# Side-chain replacements in a nanobody modelled against a DUF2019 protein

Target, a DUF2019 domain-containing protein from Aurantimonas sp. CSK15Z-1 (possibly a single domain of it): MTTQPLISLTLQELVAEFVEVSLQQERAERLLEQSKINRAVRRRFEIRDELKCRDGDQRRMLRDLYDHPSSQVQLNAASSTLFHFPEEARQKIEYLSRWEVGLVALEARTLLSALDKRGWVPT

Starting binder, a 114-residue nanobody (VHH): QVQLVESGGGLVQAGGSLRLSCAASGSDSSIDDMGWYRQAPGKQRELVAAINSDDIPQYADSVKGRFTLSRDNAKNTVYLQMNSLKPEDTAVYYCNVFGLLPYWGQGTQVTVSS

Structure prediction before any mutation:
Amino acid sequence: MTTQPLISLTLQELVAEFVEVSLQQERAERLLEQSKINRAVRRRFEIRDELKCRDGDQRRMLRDLYDHPSSQVQLNAASSTLFHFPEEARQKIEYLSRWEVGLVALEARTLLSALDKRGWVPT
Amino acid sequence: QVQLVESGGGLVQAGGSLRLSCAASGSDSSIDDMGWYRQAPGKQRELVAAINSDDIPQYADSVKGRFTLSRDNAKNTVYLQMNSLKPEDTAVYYCNVFGLLPYWGQGTQVTVSS
Repeated sequence: MTTQPLISLTLQELVAEFVEVSLQQERAERLLEQSKINRAVRRRFEIRDELKCRDGDQRRMLRDLYDHPSSQVQLNAASSTLFHFPEEARQKIEYLSRWEVGLVALEARTLLSALDKRGWVPT
Repeated sequence: QVQLVESGGGLVQAGGSLRLSCAASGSDSSIDDMGWYRQAPGKQRELVAAINSDDIPQYADSVKGRFTLSRDNAKNTVYLQMNSLKPEDTAVYYCNVFGLLPYWGQGTQVTVSS
């Protein structure tokens, strides 16, 4: 996890940090270290929000991560780009919910449940 | 951001009861779905009970008739009343709040001795 303020990072650095914290989340989930999981998720939200604030809403850059080797990175990228690519992102999340195991699959199923409920719309 | 405060776990004998609570707070306090998941050692985390924004509860088959989920929307709090507890209910119970993004609590241990 970088110690630099997120506003000072380039777009490529923000995407790299997104991947790094997603991998930290993945490791913490395998070890069932809930406080570390929550810390990684909060940091990922900060990165997502910084990308959203960049000119043109740069969260769309995370689409390139849909084929990343880590299923946690794939899920995090898809969930962060539902506004931009609603069909493609949903298809990725559905794949993970069906074919993955552990917390990634549970998180994917929880997200699909939220998408299908009244009132929740990605922004 | 959402903050979760869990309570109510502990040690109880089989046939006993416990009541878990999860209070959600934060700048995004309009909470649509809240629920409880559990994870026993060596097993996958599984849904126990969840309640949607229309106050319609859903339960895992293994807990139907024994567990009751209720929601206090004024306090953004869900309660899980667990009756007729069995040793197989032993697990860490996690509160989950789904708003903009899923959040998990730190978990609370429930141990049911035979």

The target site was largely helical. One stretch presented Asn38, Val41, Arg42 and Phe45, another presented Thr110, Leu111, Ser113, Ala114 and Lys117, and an adjoining loop carried Gly119 and Trp120. Numbering is sequential along each chain and follows no antibody scheme.

Every structure and every judgement of binding came from prediction, and none from measurement. Each variant was built from, and compared with, the best design up to that point, termed the parent.

## CDR3 and CDR1

The first variant combined Leu100→Phe and Tyr103→Thr in CDR3. The starting design had no reliable placement on the target, so neither original residue had assignable contacts. Computationally, the variant bound comparably to the parent, which was retained. Its placement was also uncertain, leaving no structural explanation.

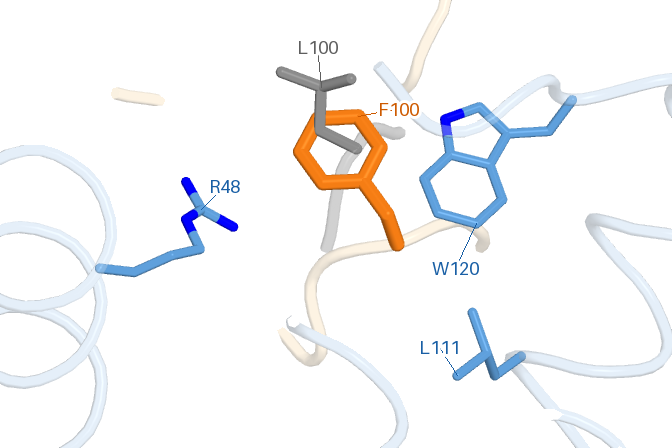
Leu100→Phe near target Arg48, Leu111 and Trp120, with the parent overlaid on the variant's pose; in close-ups the old side chain is gray, the new one orange and target residues blue. These views use one predicted model apiece and draw its polar contacts as dashes; some don't hold up in repeat predictions, and the text doesn't count them.

Gly99→Phe and Leu101→Tyr altered two other CDR3 residues whose partners were unknown. This variant's predicted binding paralleled that of the parent, and it was not adopted. The added aromatic rings did not settle the binder into a definite position.

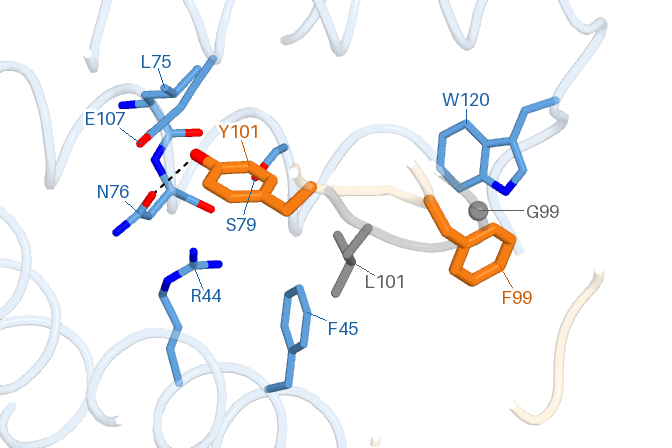
Gly99→Phe and Leu101→Tyr, with target residues including Arg44, Phe45, Glu107 and Trp120.

The next set paired Asp32→Leu in CDR1 with Leu101→Gly in CDR3, again at positions without defined contacts. In predicted standing it outperformed the parent, and both replacements were carried forward. Binder Leu32 lay against target Trp120, while Gly101 grazed target Val41, Arg44 and Phe45. Leucine plausibly suited the indole ring better than a carboxylate did, and glycine may have let CDR3 settle, but the two effects were not separated.

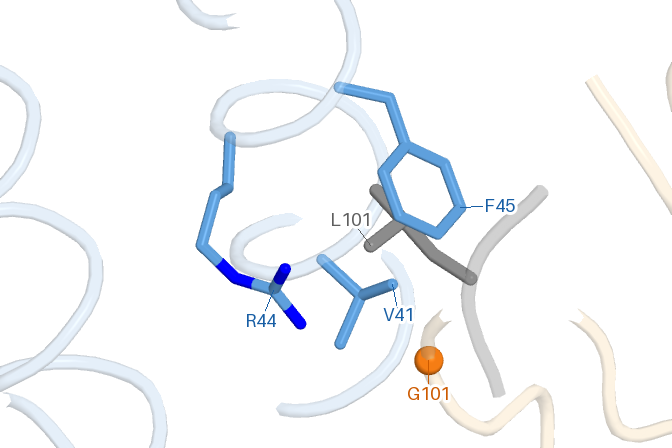
Leu101→Gly beside target Val41, Arg44 and Phe45, with the parent overlaid on the variant's pose.

## Binder residues facing target Val41, Phe45 and Trp120

Gly101→Glu was combined with Tyr103→Phe. The glycine had skimmed target Val41, Arg44 and Phe45, and the tyrosine had rested on target Asn38, Val41, Arg42 and Phe45. Per the model, the pair probably impaired recognition of the target, and the parent was kept. No dependable pose emerged. A carboxylate beside nonpolar side chains may have been costly, although loss of the tyrosine hydroxyl could also have contributed.

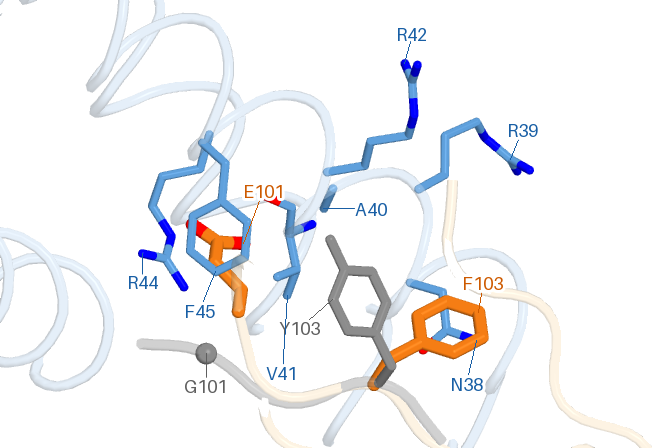
Gly101→Glu and Tyr103→Phe overlaid on the parent's pose, near target Asn38, Val41, Arg42 and Phe45.

Leu32→Ile and Phe98→Ile changed the binder leucine on target Trp120 and a CDR3 ring seated against target Glu107, Thr110 and Leu111. The model suggested that they left affinity far lower than before, and the variant was discarded. Its contacts could not be assigned. Both positions stayed hydrophobic, which pointed to shape as the cause: isoleucine branches close to the backbone and lacks the reach and flat face of phenylalanine.

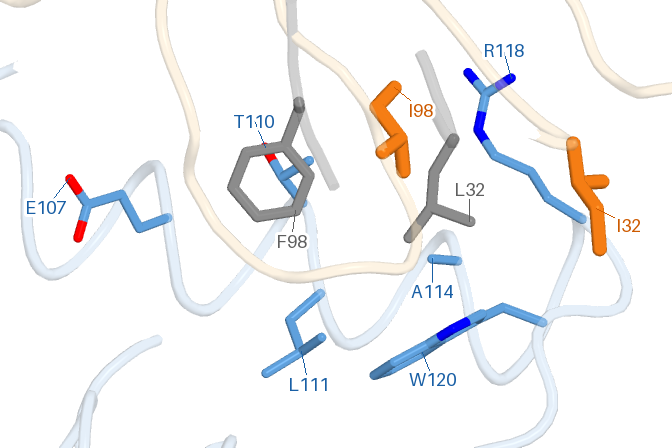
Leu32→Ile and Phe98→Ile, with target Glu107, Thr110, Leu111 and Trp120.

Leu100→Tyr replaced a residue touching target Phe45 and Trp120, and Tyr103→Asn replaced the ring lying along the target's Asn38–Phe45 stretch. In the computation, the binder carrying both bound far less favorably than the parent, which stood. It could not be placed with confidence. Crowding at binder position 100, lost packing at 103, or both could have been responsible.

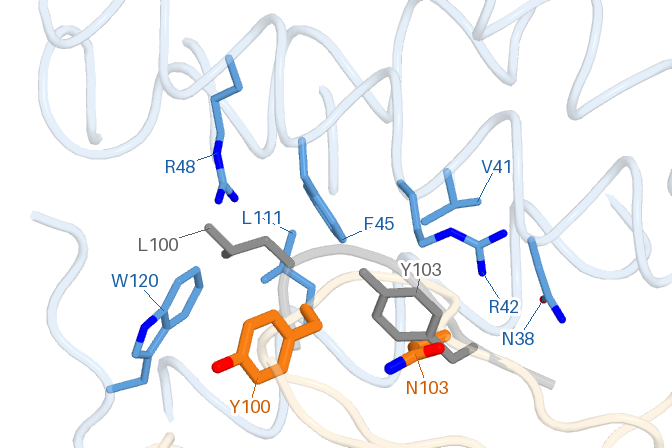
Leu100→Tyr and Tyr103→Asn, with target Asn38, Val41, Phe45 and Trp120.

Leu32→Glu and Pro102→Asp introduced acids where the binder leucine had met target Trp120 and the proline had met target Val41 and Glu107. This variant's predicted binding fell far short of the parent's, and neither replacement was kept. With its pose uncertain, the explanation rested on general chemistry: both traded nonpolar contact for charge, and the aspartate might have been repelled by target Glu107.

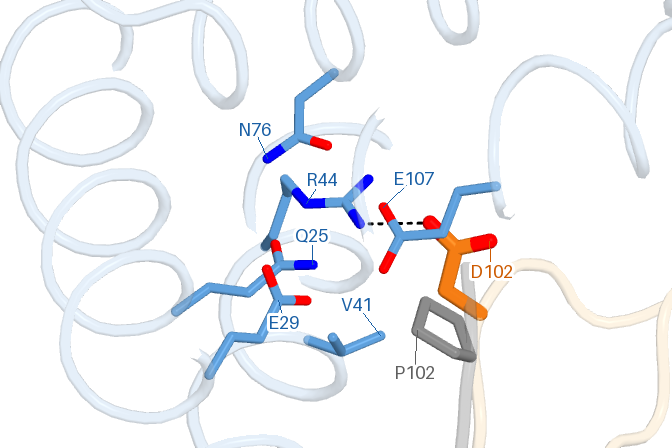
Pro102→Asp, with target residues including Val41, Arg44 and Glu107.

Another set comprised Leu100→Ile, at the contact with target Phe45 and Trp120, and Pro102→Gly, at the contact with target Val41 and Glu107. It ranked below the parent in the prediction and was set aside. No trustworthy arrangement was obtained. Exchanging rigid proline for flexible glycine may have loosened CDR3, though the altered branching at position 100 could not be excluded.

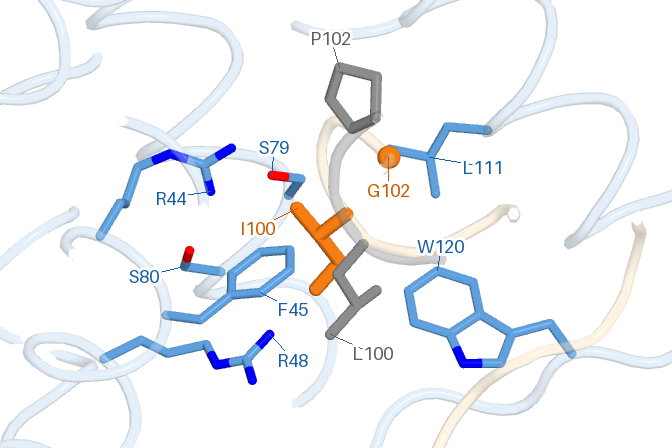
Leu100→Ile and Pro102→Gly, with target residues including Arg44, Phe45 and Trp120.

Tyr103→Lys was made alone, replacing the ring that contacted target Asn38, Val41, Arg42 and Phe45. According to the model, it probably impaired recognition severely, so the parent remained. The binder no longer had a well-defined position. A likely reason was that lysine brought positive charge up to an arginine-rich target helix while giving up the ring's packing.

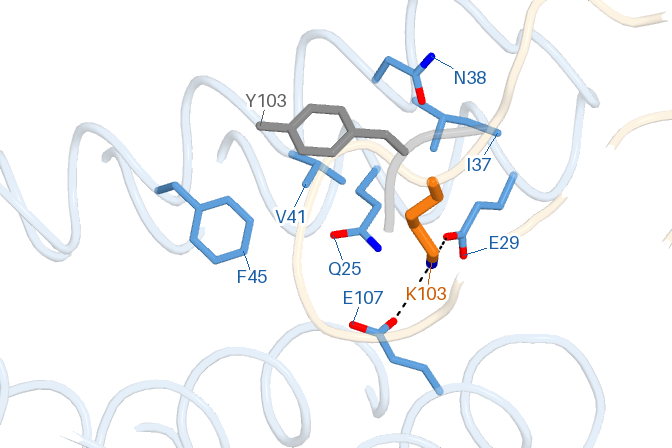
Tyr103→Lys, with target residues including Asn38, Val41 and Phe45.

Leu32→Asp restored the starting residue opposite target Trp120, while Phe98→His altered the ring on target Glu107, Thr110 and Leu111. Modelled affinity was left far below that of the parent, and the variant was dropped. Its interface was unresolved. Both replacements made packing side chains more polar, which presumably suited target Trp120 and Leu111 poorly.

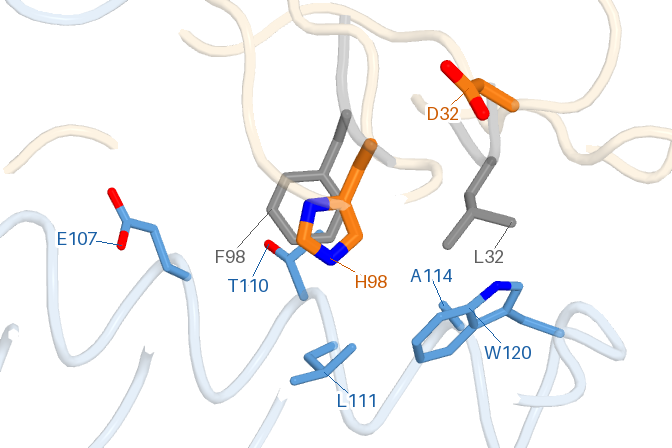
Leu32→Asp and Phe98→His, with target Glu107, Thr110, Leu111 and Trp120.

Gly101→Arg and Tyr103→Lys placed basic residues where the glycine had brushed target Val41, Arg44 and Phe45 and the tyrosine had lain along the same helix. Computationally, this binder bound much less favorably than the parent, which was retained. It had no reliable pose. Repulsion from the target's arginines was plausible, but Tyr103→Lys alone had already caused a large predicted loss, so the effect of Gly101→Arg remained unknown.

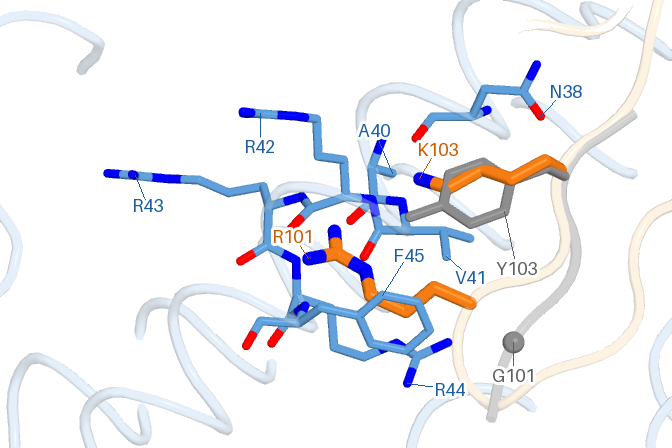
Gly101→Arg and Tyr103→Lys overlaid on the parent's pose, near target Val41, Arg42, Arg44 and Phe45.

Leu100→Phe was then examined singly, at the leucine touching target Phe45 and Trp120. The variant's predicted binding greatly underperformed the parent's, and leucine was kept. New contacts could not be established, but the ring may have been too bulky for the available space. The same replacement had been part of a neutral pair in the starting design, which had no defined fit to disturb.

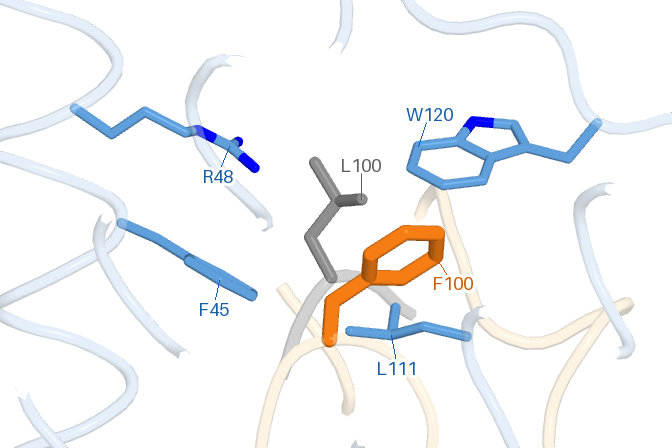
Leu100→Phe, with target Phe45, Arg48, Leu111 and Trp120.

## CDR1 and the target helix around Ala114

Asp33→Ile replaced a CDR1 residue that lay against target Arg118 and formed a salt bridge with it. In predicted standing the variant surpassed the parent and took its place. Binder Ile33 packed against target Thr110 and Ala114, and binder Asn52 shifted from target Arg118 to Lys117. Covering these small helix residues with a nonpolar side chain was apparently worth more than the ion pair, perhaps because charged groups must shed water to enter an interface.

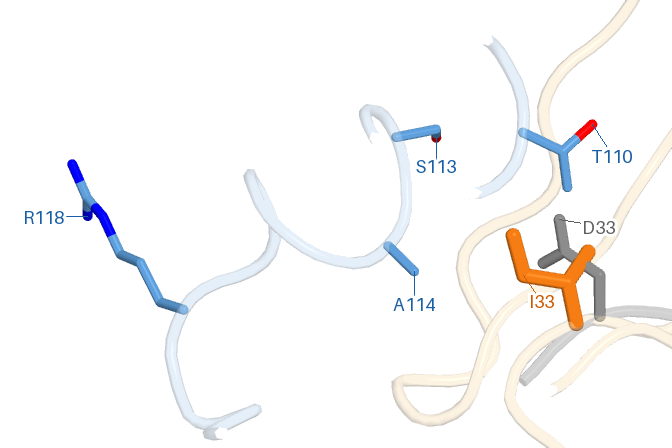
Asp33→Ile, with target Thr110, Ser113, Ala114 and Arg118.

## CDR3 positions 100–103 and CDR2

Leu100→Gly was paired with Gly101→Met. In the current parent, the leucine contacted target Trp120, and the glycine only skimmed target Val41, Arg44 and Phe45. Per the model, the pair probably enhanced recognition greatly, and both replacements were carried forward.

Binder Met101 packed against target Val41 and Phe45, while Gly100 lightly touched target Phe45 and Trp120. Elsewhere, binder Leu32 reached target Gly119, framework Gln39 met the target's own Leu32, and binder Asn52 hydrogen-bonded to the backbone of target Ser113. Binder Phe98 and Pro102 left target Glu107, and Tyr103 left target Val41. Moving the hydrophobic bulk one position along the loop may have filled the Val41/Phe45 patch and let the binder reseat, although neither replacement could be credited alone.

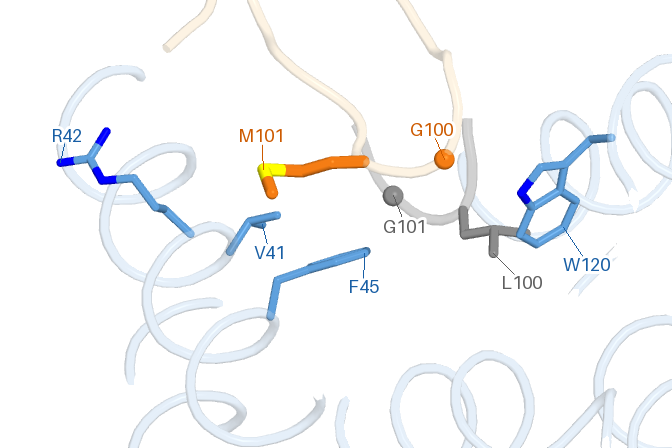
Leu100→Gly and Gly101→Met near target Val41, Arg42, Phe45 and Trp120, with the parent overlaid on the variant's pose.

Asp54→Ala in CDR2 was combined with Pro102→Ile. The aspartate had formed a salt bridge with target Lys117, and the proline had rested on target Val41 and Phe45. The model put affinity far lower than before, and the parent was kept. Binder Ala54 had no persistent partner, and Ile102 lay against target Glu107 and Thr110 instead. Binder Ile33 and Gln58 gained contacts with target Arg118, but Leu32 lost target Gly119, Ile33 lost target Ser113, and Asn52 lost its bond to that serine's backbone. Removal of the salt bridge, a change in loop shape, or both may have shifted the interface.

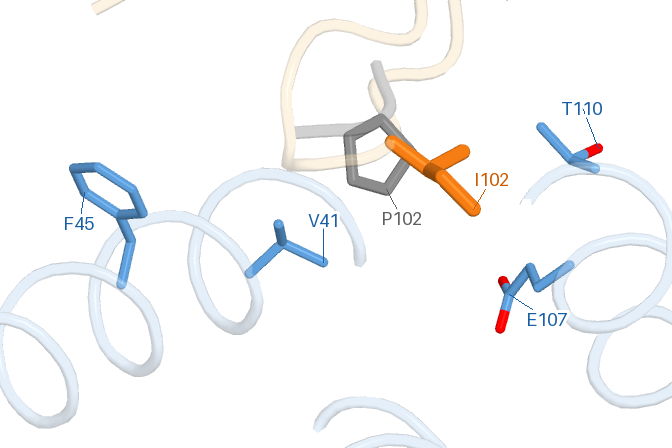
Pro102→Ile, with target Val41, Phe45, Glu107 and Thr110.

Gly100→Phe and Pro102→Ser changed the glycine grazing target Phe45 and Trp120 and the proline on target Val41 and Phe45. This variant's computed binding was far poorer than the parent's, and it was not pursued. Its placement was uncertain. The result was consistent with limited room for a ring at binder position 100, although loss of the proline might have sufficed.

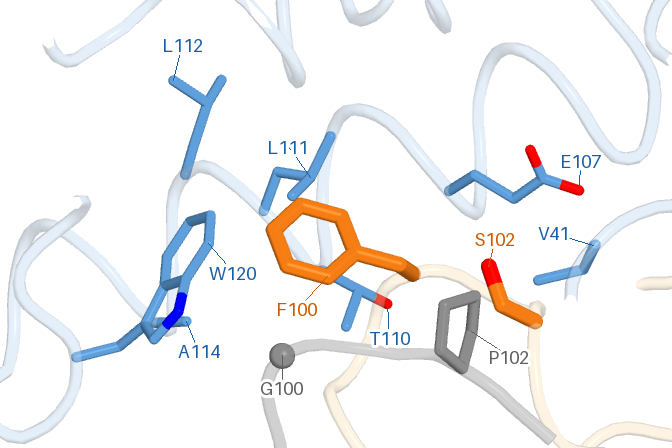
Gly100→Phe and Pro102→Ser overlaid on the parent's pose, near target Val41, Glu107, Leu111 and Trp120.

Met101→Phe and Tyr103→Trp enlarged the residue on target Val41 and Phe45 and the residue on target Asn38, respectively. The set underperformed the parent in the prediction and was rejected. Binder Phe101 kept target Phe45 but not Val41, Trp103 still met only target Asn38, and framework Gln106 lost its hydrogen bond to target Ser35. Flexible methionine may have spanned the patch better than a rigid ring, though the tryptophan could also have displaced the nearby framework.

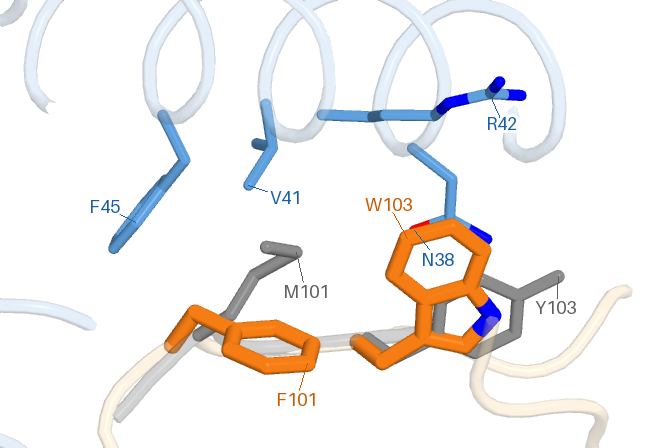
Met101→Phe and Tyr103→Trp, with target Asn38, Val41, Arg42 and Phe45.

Tyr103→Val shortened the binder side chain resting on target Asn38. Per the model, it probably left recognition intact, and the parent was retained. Valine made only glancing contact with target Asn38, and binder Asn52 lost its hydrogen bond to the backbone of target Ser113. The ring therefore seemed dispensable in this parent, where it covered less of the helix than when lysine was tried.

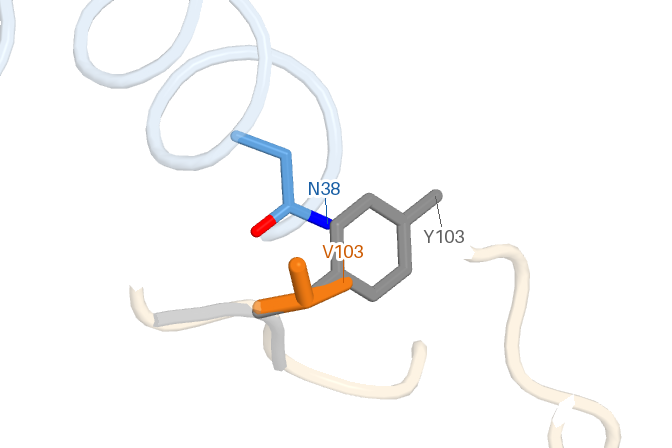
Tyr103→Val beside target Asn38.

## The whole interface

The best design overall carried Asp32→Leu, Asp33→Ile, Leu100→Gly and Leu101→Met, the last by way of glycine. It was predicted to bind far better than the starting design, and its interface was modelled with confidence.

Its sequence: QVQLVESGGGLVQAGGSLRLSCAASGSDSSILIMGWYRQAPGKQRELVAAINSDDIPQYADSVKGRFTLSRDNAKNTVYLQMNSLKPEDTAVYYCNVFGGMPYWGQGTQVTVSS

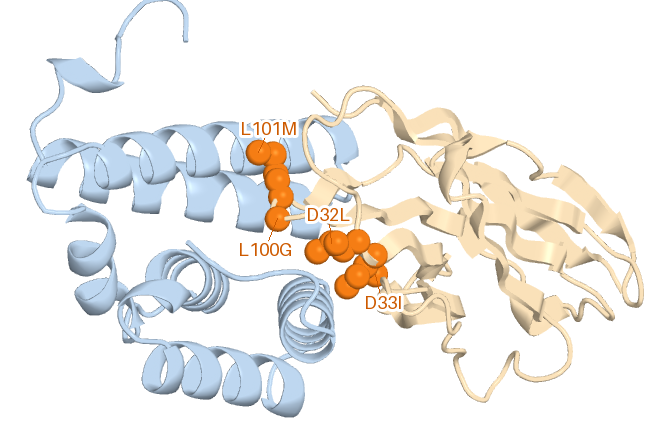
The whole final complex, with the target pale blue, the binder pale orange and side chains that differ from the start as orange spheres.

The framework contributed substantially to the modelled interface. Binder Gln1, Tyr37, Arg45 and Gln106 hydrogen-bonded to target Arg42, Thr110, Gln34 and Ser35, respectively, while binder Tyr37, Arg45 and Trp104 together covered target Leu103 and Leu106. These binder positions were never varied, so their importance was untested.

Within the loops, the predictions favored fitted nonpolar side chains on two target surfaces. Binder Leu32, Ile33 and Phe98 covered the region from target Thr110 to Trp120, with Asn52 and Asp54 supplying polar contacts to target Ser113 and Lys117. On target Val41 and Phe45, the favored arrangement was a flexible hydrophobic residue at binder position 101, flanked by glycine at 100 and proline at 102. Position 103 accepted either tyrosine or valine. Of the retained replacements, only Asp33→Ile was assessed alone.

The predictions disfavored phenylalanine at binder position 100 and lysine at 103, each tested singly. On the weaker evidence of paired replacements, they also argued against acidic residues at 32, charged or aromatic residues at 101, and giving up Asp54, Phe98 or Pro102.